# Side-chain fit between a helical minibinder and a bacterial thioesterase

The site on this thioesterase, from a Cellvibrionales bacterium, posed a problem of shape and solvation. Aromatic and aliphatic side chains lay beside strands whose backbone could take hydrogen bonds, so a partner had to cover an uneven, oily surface without stranding polar groups. The starting binder had 64 residues in three helices.

Target sequence: MGLEVSHYDGQSLSLTAPLNLNDNDKGTAFGGSLYCAAVMAGWGYFYLRCLQYNLNEGAPNIVISKSDIEYLAPVDTSIITATCSDADPVIWDGFLSRYQERGKAKVQLSATIMANIDGVEKAAVKFTGTFALIGFTSPTPII

Starting binder: MSEREELLEEARIVVRAQNIFLRRIRRRIRRRRGGGESLREELEGTDFSELNRIVAELLRERRQ

Folding the sequences together gives this model.
Amino acid sequence: MGLEVSHYDGQSLSLTAPLNLNDNDKGTAFGGSLYCAAVMAGWGYFYLRCLQYNLNEGAPNIVISKSDIEYLAPVDTSIITATCSDADPVIWDGFLSRYQERGKAKVQLSATIMANIDGVEKAAVKFTGTFALIGFTSPTPII
Amino acid sequence: MSEREELLEEARIVVRAQNIFLRRIRRRIRRRRGGGESLREELEGTDFSELNRIVAELLRERRQ
Repeated sequence: MGLEVSHYDGQSLSLTAPLNLNDNDKGTAFGGSLYCAAVMAGWGYFYLRCLQYNLNEGAPNIVISKSDIEYLAPVDTSIITATCSDADPVIWDGFLSRYQERGKAKVQLSATIMANIDGVEKAAVKFTGTFALIGFTSPTPII
Repeated sequence: MSEREELLEEARIVVRAQNIFLRRIRRRIRRRRGGGESLREELEGTDFSELNRIVAELLRERRQ
């Protein structure tokens, strides 16, 4: 599908995919490709934030335990862009604390694909997922 | 390398792994009877352990 990074700064990840590899017969993006771009933006963002906190050691499982997607408008731009960013920075402090205490933690993340509609950039796809990091069963091995 | 360049390079490695993983998923979908099952259905059913392994390998290779 041709994913590429267009932006990452530790707080926001944007991925692009070319429309011409992901289109249907009508010149718009395929629904499965839109889901894929959105979920990969979320997954990639989650992974990169965990990497910043050194939580990827030991290859913990990443699970999407619950998700929702809304297809609000067709996407016909030559480049599909999916963005996942911090909605509430304090949430990561809680996530880290719970993971350190229990060996598992979860966070809800949203990824959005924008389209240009009548000269205005609007959300065409909204994905929300609960991302869980599962390293070990609670409590920690030392208790 | 600057901290910003390091972050961007790590993100590029993650996306490279995602493209490898998605290519494997599409190949498995084509091999199934009917071939019409959605990419979304396949991704909803995965625990991403394969993707996590690919990312870990590519990150390890970068350090060499």

All structures and outcomes described here were computed, and none was measured in a laboratory. At each step, a script applied mutations to the running best, which was initially the starting binder. Mutation labels always refer to the binder.

## The helical face and the adjoining strands

Step 1 introduced L43F/L51R/L59V. Binder Leu43 had rested on target Tyr35 and Cys36, Leu51 on target Met40 and Trp43, and Leu59 on target Tyr47 and Leu51. Relative to the running best, predicted binding deteriorated sharply. The phenylalanine exchanged Cys36 for Met40, the arginine kept only Trp43, and the valine made no lasting contact. A charge on this nonpolar surface may have been costly, although the three mutations could not be separated.

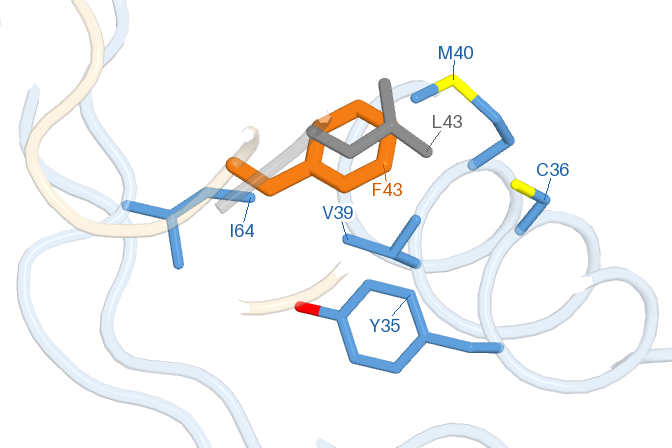
L43F beside target Tyr35, Cys36 and Met40, with the old side chain gray, the new one orange and target residues blue. Throughout, dashed lines are the polar contacts of just the one model drawn; the text counts only contacts that most of the models share.

In step 2, A11L/R40A, binder Ala11 had sat against target Val5, Tyr8 and Leu48, and Arg40 against target Tyr35. Computed binding was far worse than that of the running best. The alanine retained Tyr35 and the leucine added target Leu13, but binder Arg12, Val14 and Val15 lost contacts. The larger side chain may have propped helix 1 away from the surface.

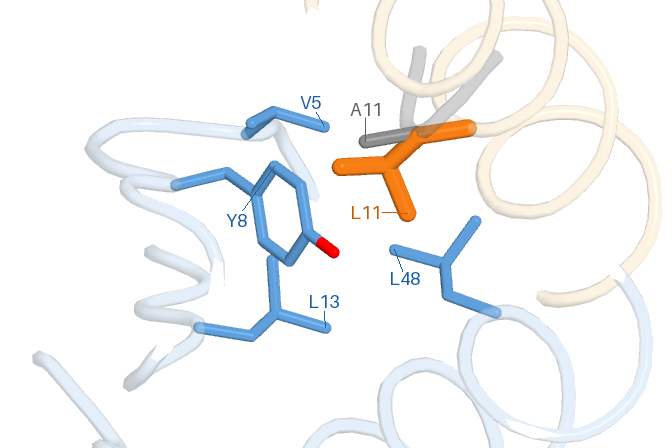
A11L with target Val5, Tyr8, Leu13 and Leu48.

Step 3 made V14M/N52S/L59M. Binder Val14 had touched target Trp43, Tyr47 and Leu48, Asn52 had hydrogen-bonded to the target Pro60 backbone, and Leu59 had met target Tyr47 and Leu51. The variant was predicted to perform on par with the running best, which was retained. Binder Met14 added target Gly44, Ser52 preserved the hydrogen bond, and Met59 kept only Tyr47. These substitutions apparently conserved the essential chemistry.

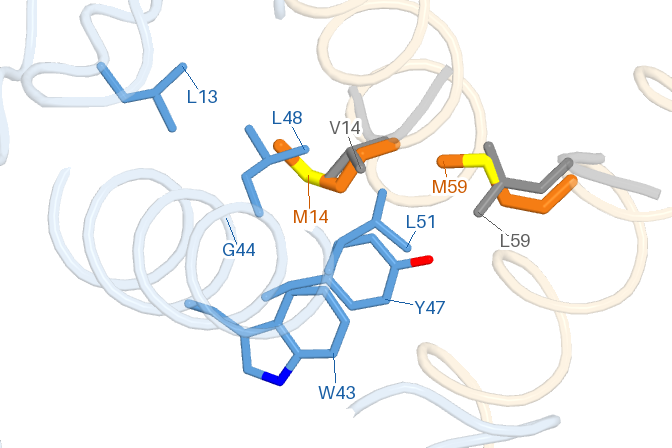
V14M/L59M with target Trp43, Gly44, Tyr47, Leu48 and Leu51.

Step 4 applied L22F/L39A/A56V. Binder Leu22 had contacted target Met1 and Cys36, Leu39 had shared Cys36, and Ala56 had grazed target Tyr47. Modelled binding fell steeply relative to the running best. The phenylalanine also reached target Leu3 and Met40, while the alanine and valine made only glancing contacts. Lost coverage of Cys36 by binder position 39 may have outweighed the ring's gains.

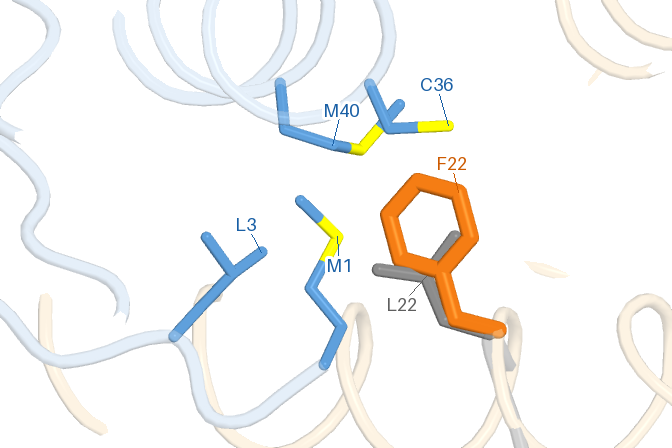
L22F with target Met1, Leu3, Cys36 and Met40.

In step 5, Q18V/F48L/N52D, binder Gln18 had lain against target Met40 and hydrogen-bonded to its backbone. Binder Phe48 had covered target Met40, Trp43 and Ile64, and Asn52 had bonded to the target Pro60 backbone. Predicted binding was much worse than that of the running best. The valine touched Met40 and Trp43, and the leucine gave up Met40 but formed a main-chain bond with target Ile62. Both original hydrogen bonds disappeared, probably because neither valine nor aspartate offered a side-chain donor.

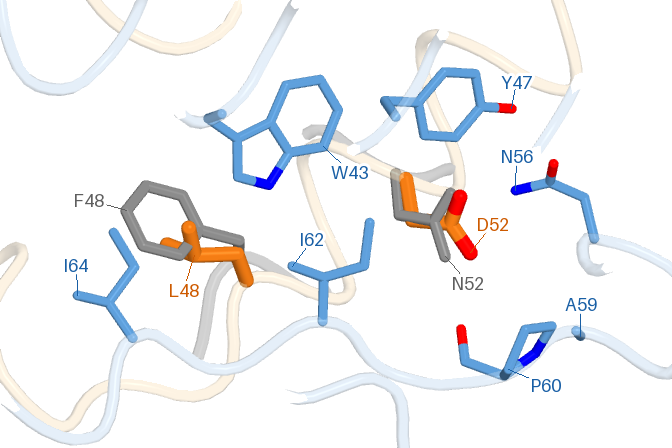
F48L/N52D with target Trp43, Pro60, Ile62 and Ile64.

Step 6 introduced L8G/L43W. Binder Leu8 had only brushed target Val5 and Tyr8, whereas Leu43 had rested on target Tyr35 and Cys36. The variant was predicted to perform far worse than the running best. The glycine had no stable partner, and the tryptophan extended to target Val39 and Met40 while binder Glu44 left Tyr35. The indole may have crowded its neighbours, or glycine may have destabilized helix 1.

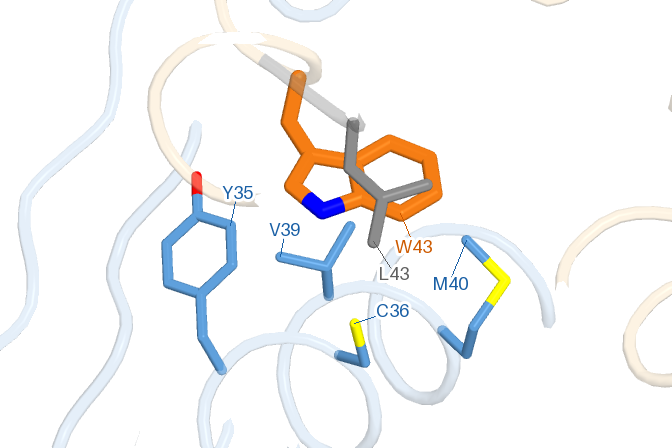
L43W with target Tyr35, Cys36, Val39 and Met40.

## Helix 1 and its flanking contacts

Step 7 combined E10N/Q18G/L22I. Binder Glu10 had touched target Leu51, Gln18 had bonded to the target Met40 backbone, and Leu22 had met target Met1 and Cys36. Relative to the running best, computed binding deteriorated. The isoleucine kept both partners, but the asparagine and glycine scarcely reached the target. Removing the glutamine plausibly cost both a hydrogen bond and helical stability.

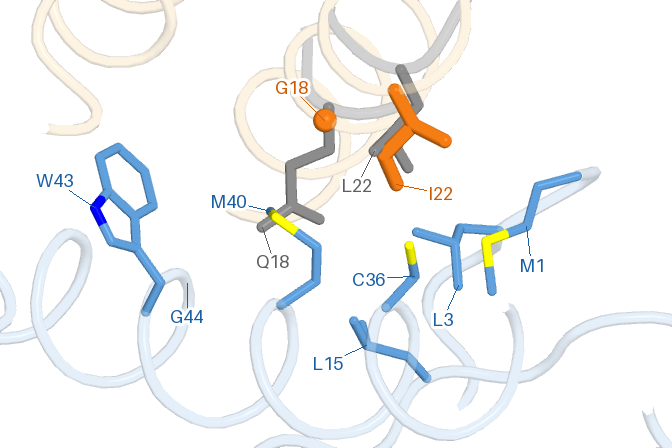
L22I/Q18G with target Met1, Cys36 and Met40.

In step 8, L7R/E10I, binder Leu7 had leaned on target Tyr8 and Glu10 on target Leu51. Modelled binding was on par with that of the running best, and neither mutation was kept. The arginine retained Tyr8 and added target Asp9, while the isoleucine skimmed target Leu48 and Leu51. This edge seemed permissive, perhaps because a charged tip could remain in water.

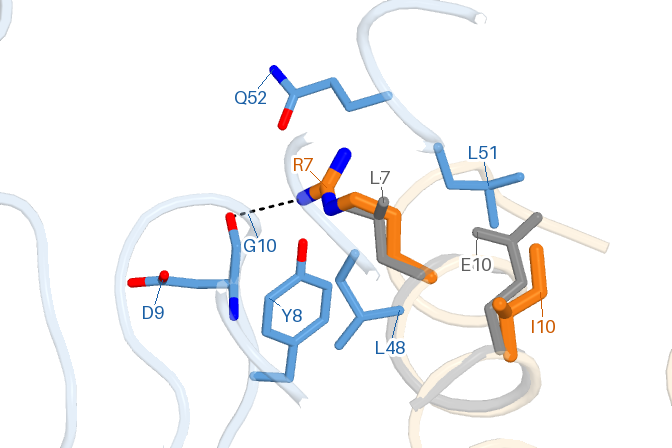
L7R/E10I with target Tyr8, Asp9, Leu48 and Leu51.

Step 9 made A11L/L51A. Binder Ala11 had fitted against target Val5, Tyr8 and Leu48, and binder Leu51 against target Met40 and Trp43. The variant was predicted to perform far worse than the running best. The alanine lost Met40, and the leucine again reached target Leu13 while binder Arg12, Val14 and Val15 shed the same contacts as in step 2. The recurrence suggested that position 11 had little spare room, although A11L was never tested alone.

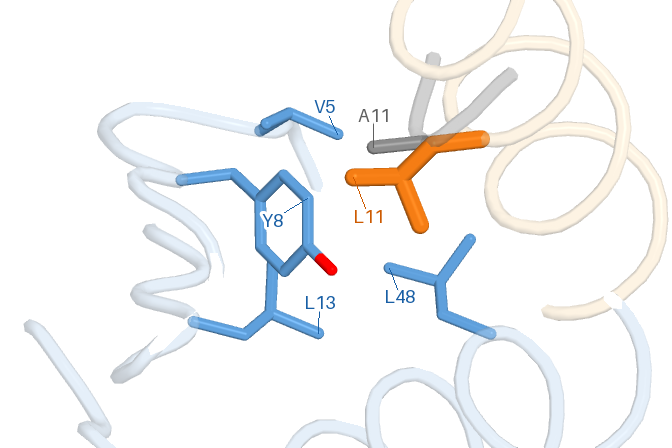
A11L with target Val5, Tyr8, Leu13 and Leu48.

Step 10 applied R26I/E44L. Binder Arg26 had grazed target Met1, Asn22 and Ser33, and Glu44 had lain against target Tyr35. Predicted binding declined relative to the running best. The isoleucine had no persistent contact, and the leucine retained Tyr35. These small contact changes did not explain the decline.

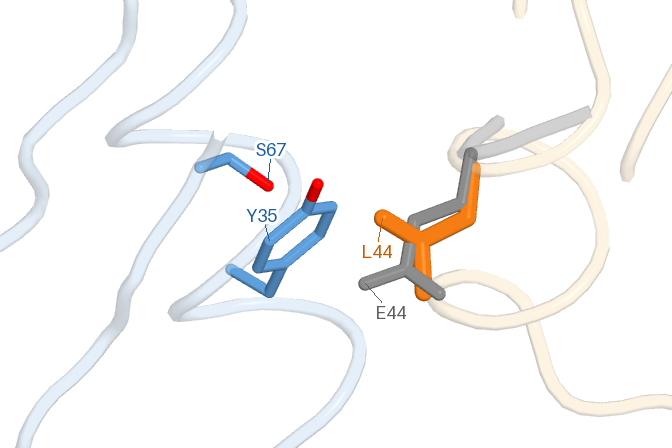
E44L with target Tyr35 and Ser67.

In step 11, L7E/V15A, binder Leu7 had touched target Tyr8, and Val15 had nestled among target Leu3, Glu4, Val5 and Leu15. Computed binding was comparable to that of the running best, which stayed in place. The glutamate still met Tyr8, but the alanine made only faint contacts. Despite its many neighbours, the valine appeared dispensable in this combination.

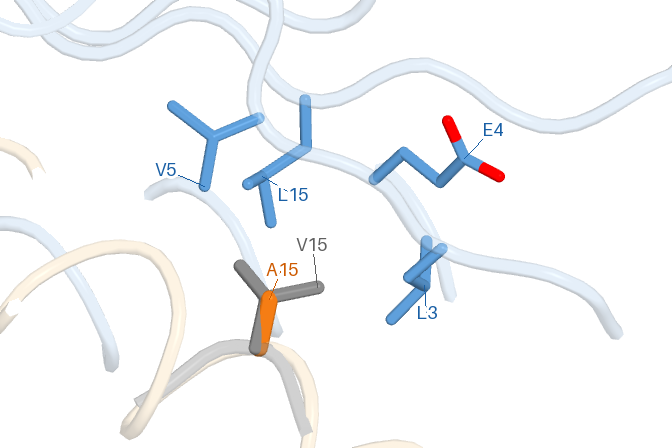
V15A with target Leu3, Glu4, Val5 and Leu15.

## The surface around target Cys36, Met40 and Trp43

Step 12 introduced Q18L/L43E. Binder Gln18 had hydrogen-bonded to the target Met40 backbone, and Leu43 had covered target Tyr35 and Cys36. The variant was predicted to perform much worse than the running best. The new leucine touched target Leu3, Met40 and Trp43 without the hydrogen bond, and the glutamate lost hold of the target. A carboxylate was probably ill suited to the nonpolar patch, and the missing bond may have compounded the loss.

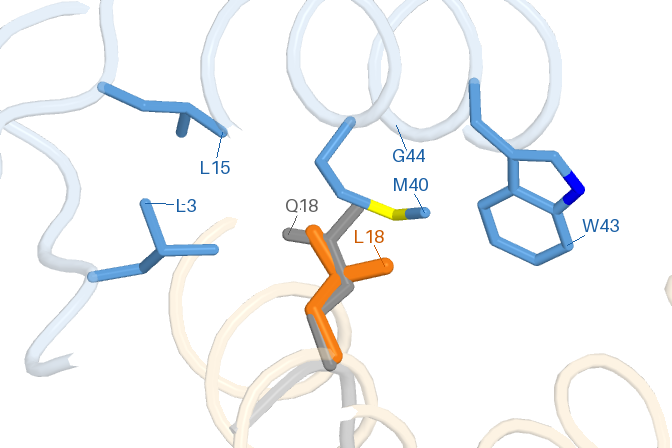
Q18L with target Leu3, Met40 and Trp43.

Step 13 combined D47E/F48L/L51F. Binder Asp47 had lacked a regular partner, while Phe48 and Leu51 had both met target Met40 and Trp43, with Phe48 also on target Ile64. Relative to the running best, modelled binding deteriorated. The glutamate hydrogen-bonded to target Asn61, the leucine bonded through its backbone to target Ile62, and the phenylalanine reached target Tyr47. Both hydrophobic replacements left Met40, and binder Leu43 lost target Tyr35 and Cys36, suggesting an unfavourable rearrangement.

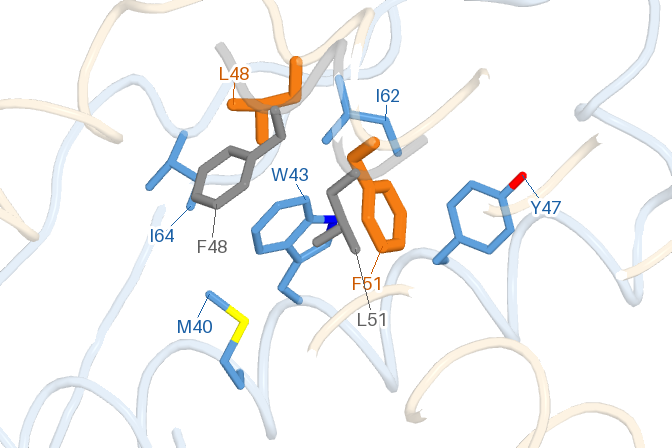
F48L/L51F with target Met40, Trp43, Tyr47, Ile62 and Ile64.

In step 14, L22Y/G36D, binder Leu22 had contacted target Met1 and Cys36, and Gly36 had made no consistent contact. Predicted binding was better than that of the running best, and both mutations were carried forward. The tyrosine kept the leucine's partners, the aspartate met target Phe30, and binder Phe21 replaced Phe48 on target Met40. Wider coverage or a steadier helix 2 without glycine could have helped, but neither mutation was isolated.

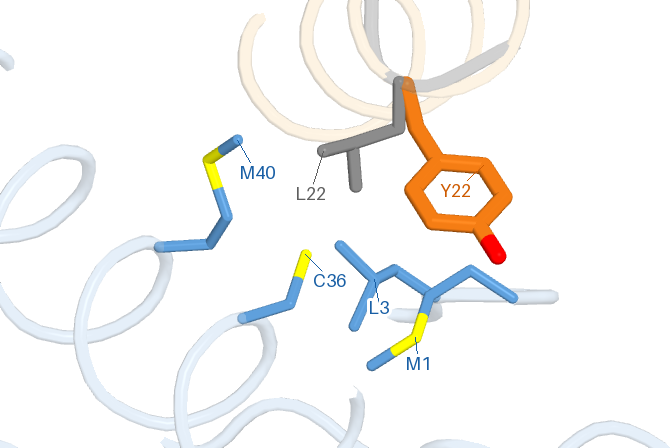
L22Y with target Met1, Leu3, Cys36 and Met40.

Step 15 applied L7A/L39A/F48L to the new running best. Binder Leu7 had touched target Tyr8, Leu39 target Gly32, and Phe48 target Trp43 and Ile64. The variant was predicted to perform far worse than the running best. Both alanines kept those contacts, but the leucine lost Trp43 while bonding to the target Ile62 backbone, and binder Asp36 left target Phe30. Smaller side chains at positions 39 and 48 may have let the helices shift.

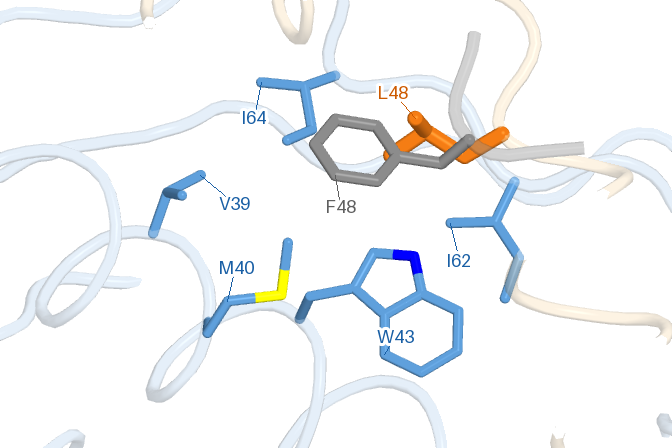
F48L with target Trp43, Ile62 and Ile64.

Step 16 made Q18W/Y22F. Binder Gln18 had retained its bond to the target Met40 backbone, and Tyr22 had lain on target Met1 and Cys36. Computed binding dropped sharply relative to the running best. The phenylalanine kept both partners, whereas the tryptophan touched target Leu3 and Met40 without the bond. Binder Phe21 and Leu51 lost Met40, consistent with crowding, although a role for the missing tyrosine hydroxyl could not be excluded.

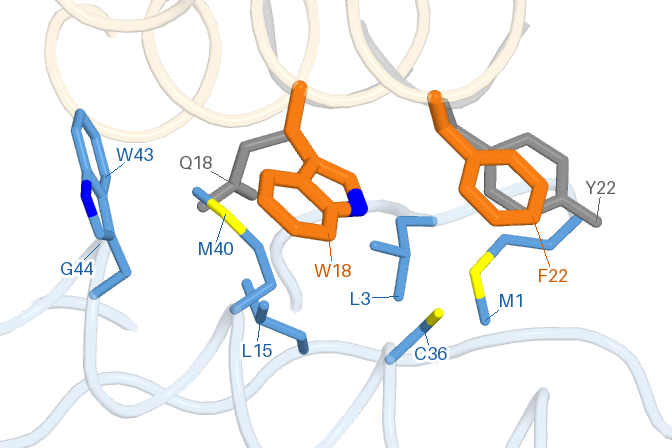
Q18W/Y22F with target Met1, Leu3, Cys36 and Met40.

In step 17, L7E/F48Y/N52G, binder Leu7 had met target Tyr8, Phe48 had covered target Trp43 and Ile64, and Asn52 had bonded to the target Pro60 backbone. Modelled binding was better than that of the running best, and all three mutations were kept. The glutamate and tyrosine preserved their predecessors' contacts. The glycine gave up the Pro60 bond, but binder Ser49 now hydrogen-bonded to target Asn61 and the Ile62 backbone. Removing the asparagine side chain may have let helix 3 approach this strand, though the individual contributions remained unresolved.

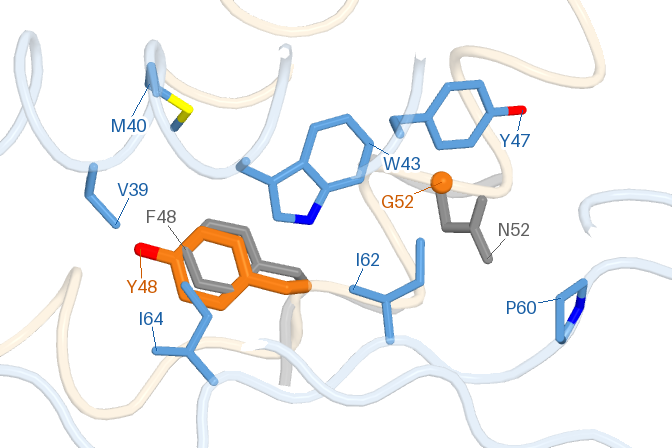
F48Y/N52G with target Trp43, Pro60, Ile62 and Ile64.

## The complete interface

The best design overall carried L7E/L22Y/G36D/F48Y/N52G. It was predicted to bind better than the starting binder, and its interface was modelled with confidence.

Final binder: MSEREEELEEARIVVRAQNIFYRRIRRRIRRRRGGDESLREELEGTDYSELGRIVAELLRERRQ

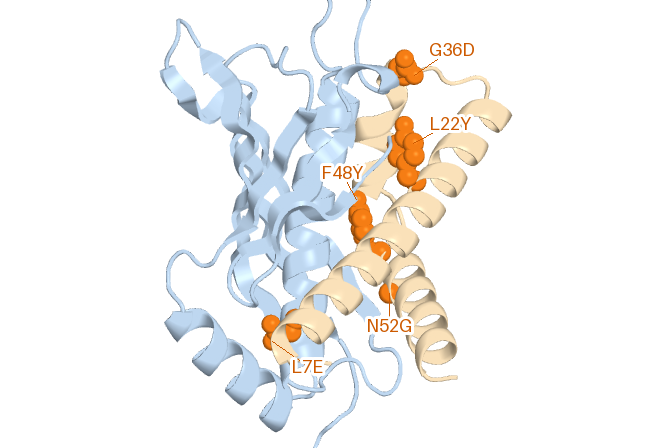
The final complex, with the target pale blue, the binder pale orange and side chains differing from the start as orange spheres.

Because mutations always came in groups, the preferences at single positions remained inferences. On binder helix 1, the predictions favoured a small Ala11 against target Val5, Tyr8 and Leu48, a hydrophobic residue at position 14 beside target Trp43 and Tyr47, and Gln18 bonded to the target Met40 backbone. On helices 2 and 3, they favoured leucines at positions 39, 43 and 51 along the target's helical face, and an aromatic ring at position 48 over target Trp43 and Ile64. Binder Tyr22 with Asp36 was preferred near target Met1, Cys36 and Phe30, as was the combination that let binder Ser49 bond to target Asn61 and Ile62. Binder position 7 tolerated either charge.

The predictions argued against enlarging binder Ala11, replacing Gln18, putting leucine at position 48, or placing charged or aromatic side chains at positions 43 and 51. They favoured close fit and satisfied hydrogen bonds over added hydrophobic bulk.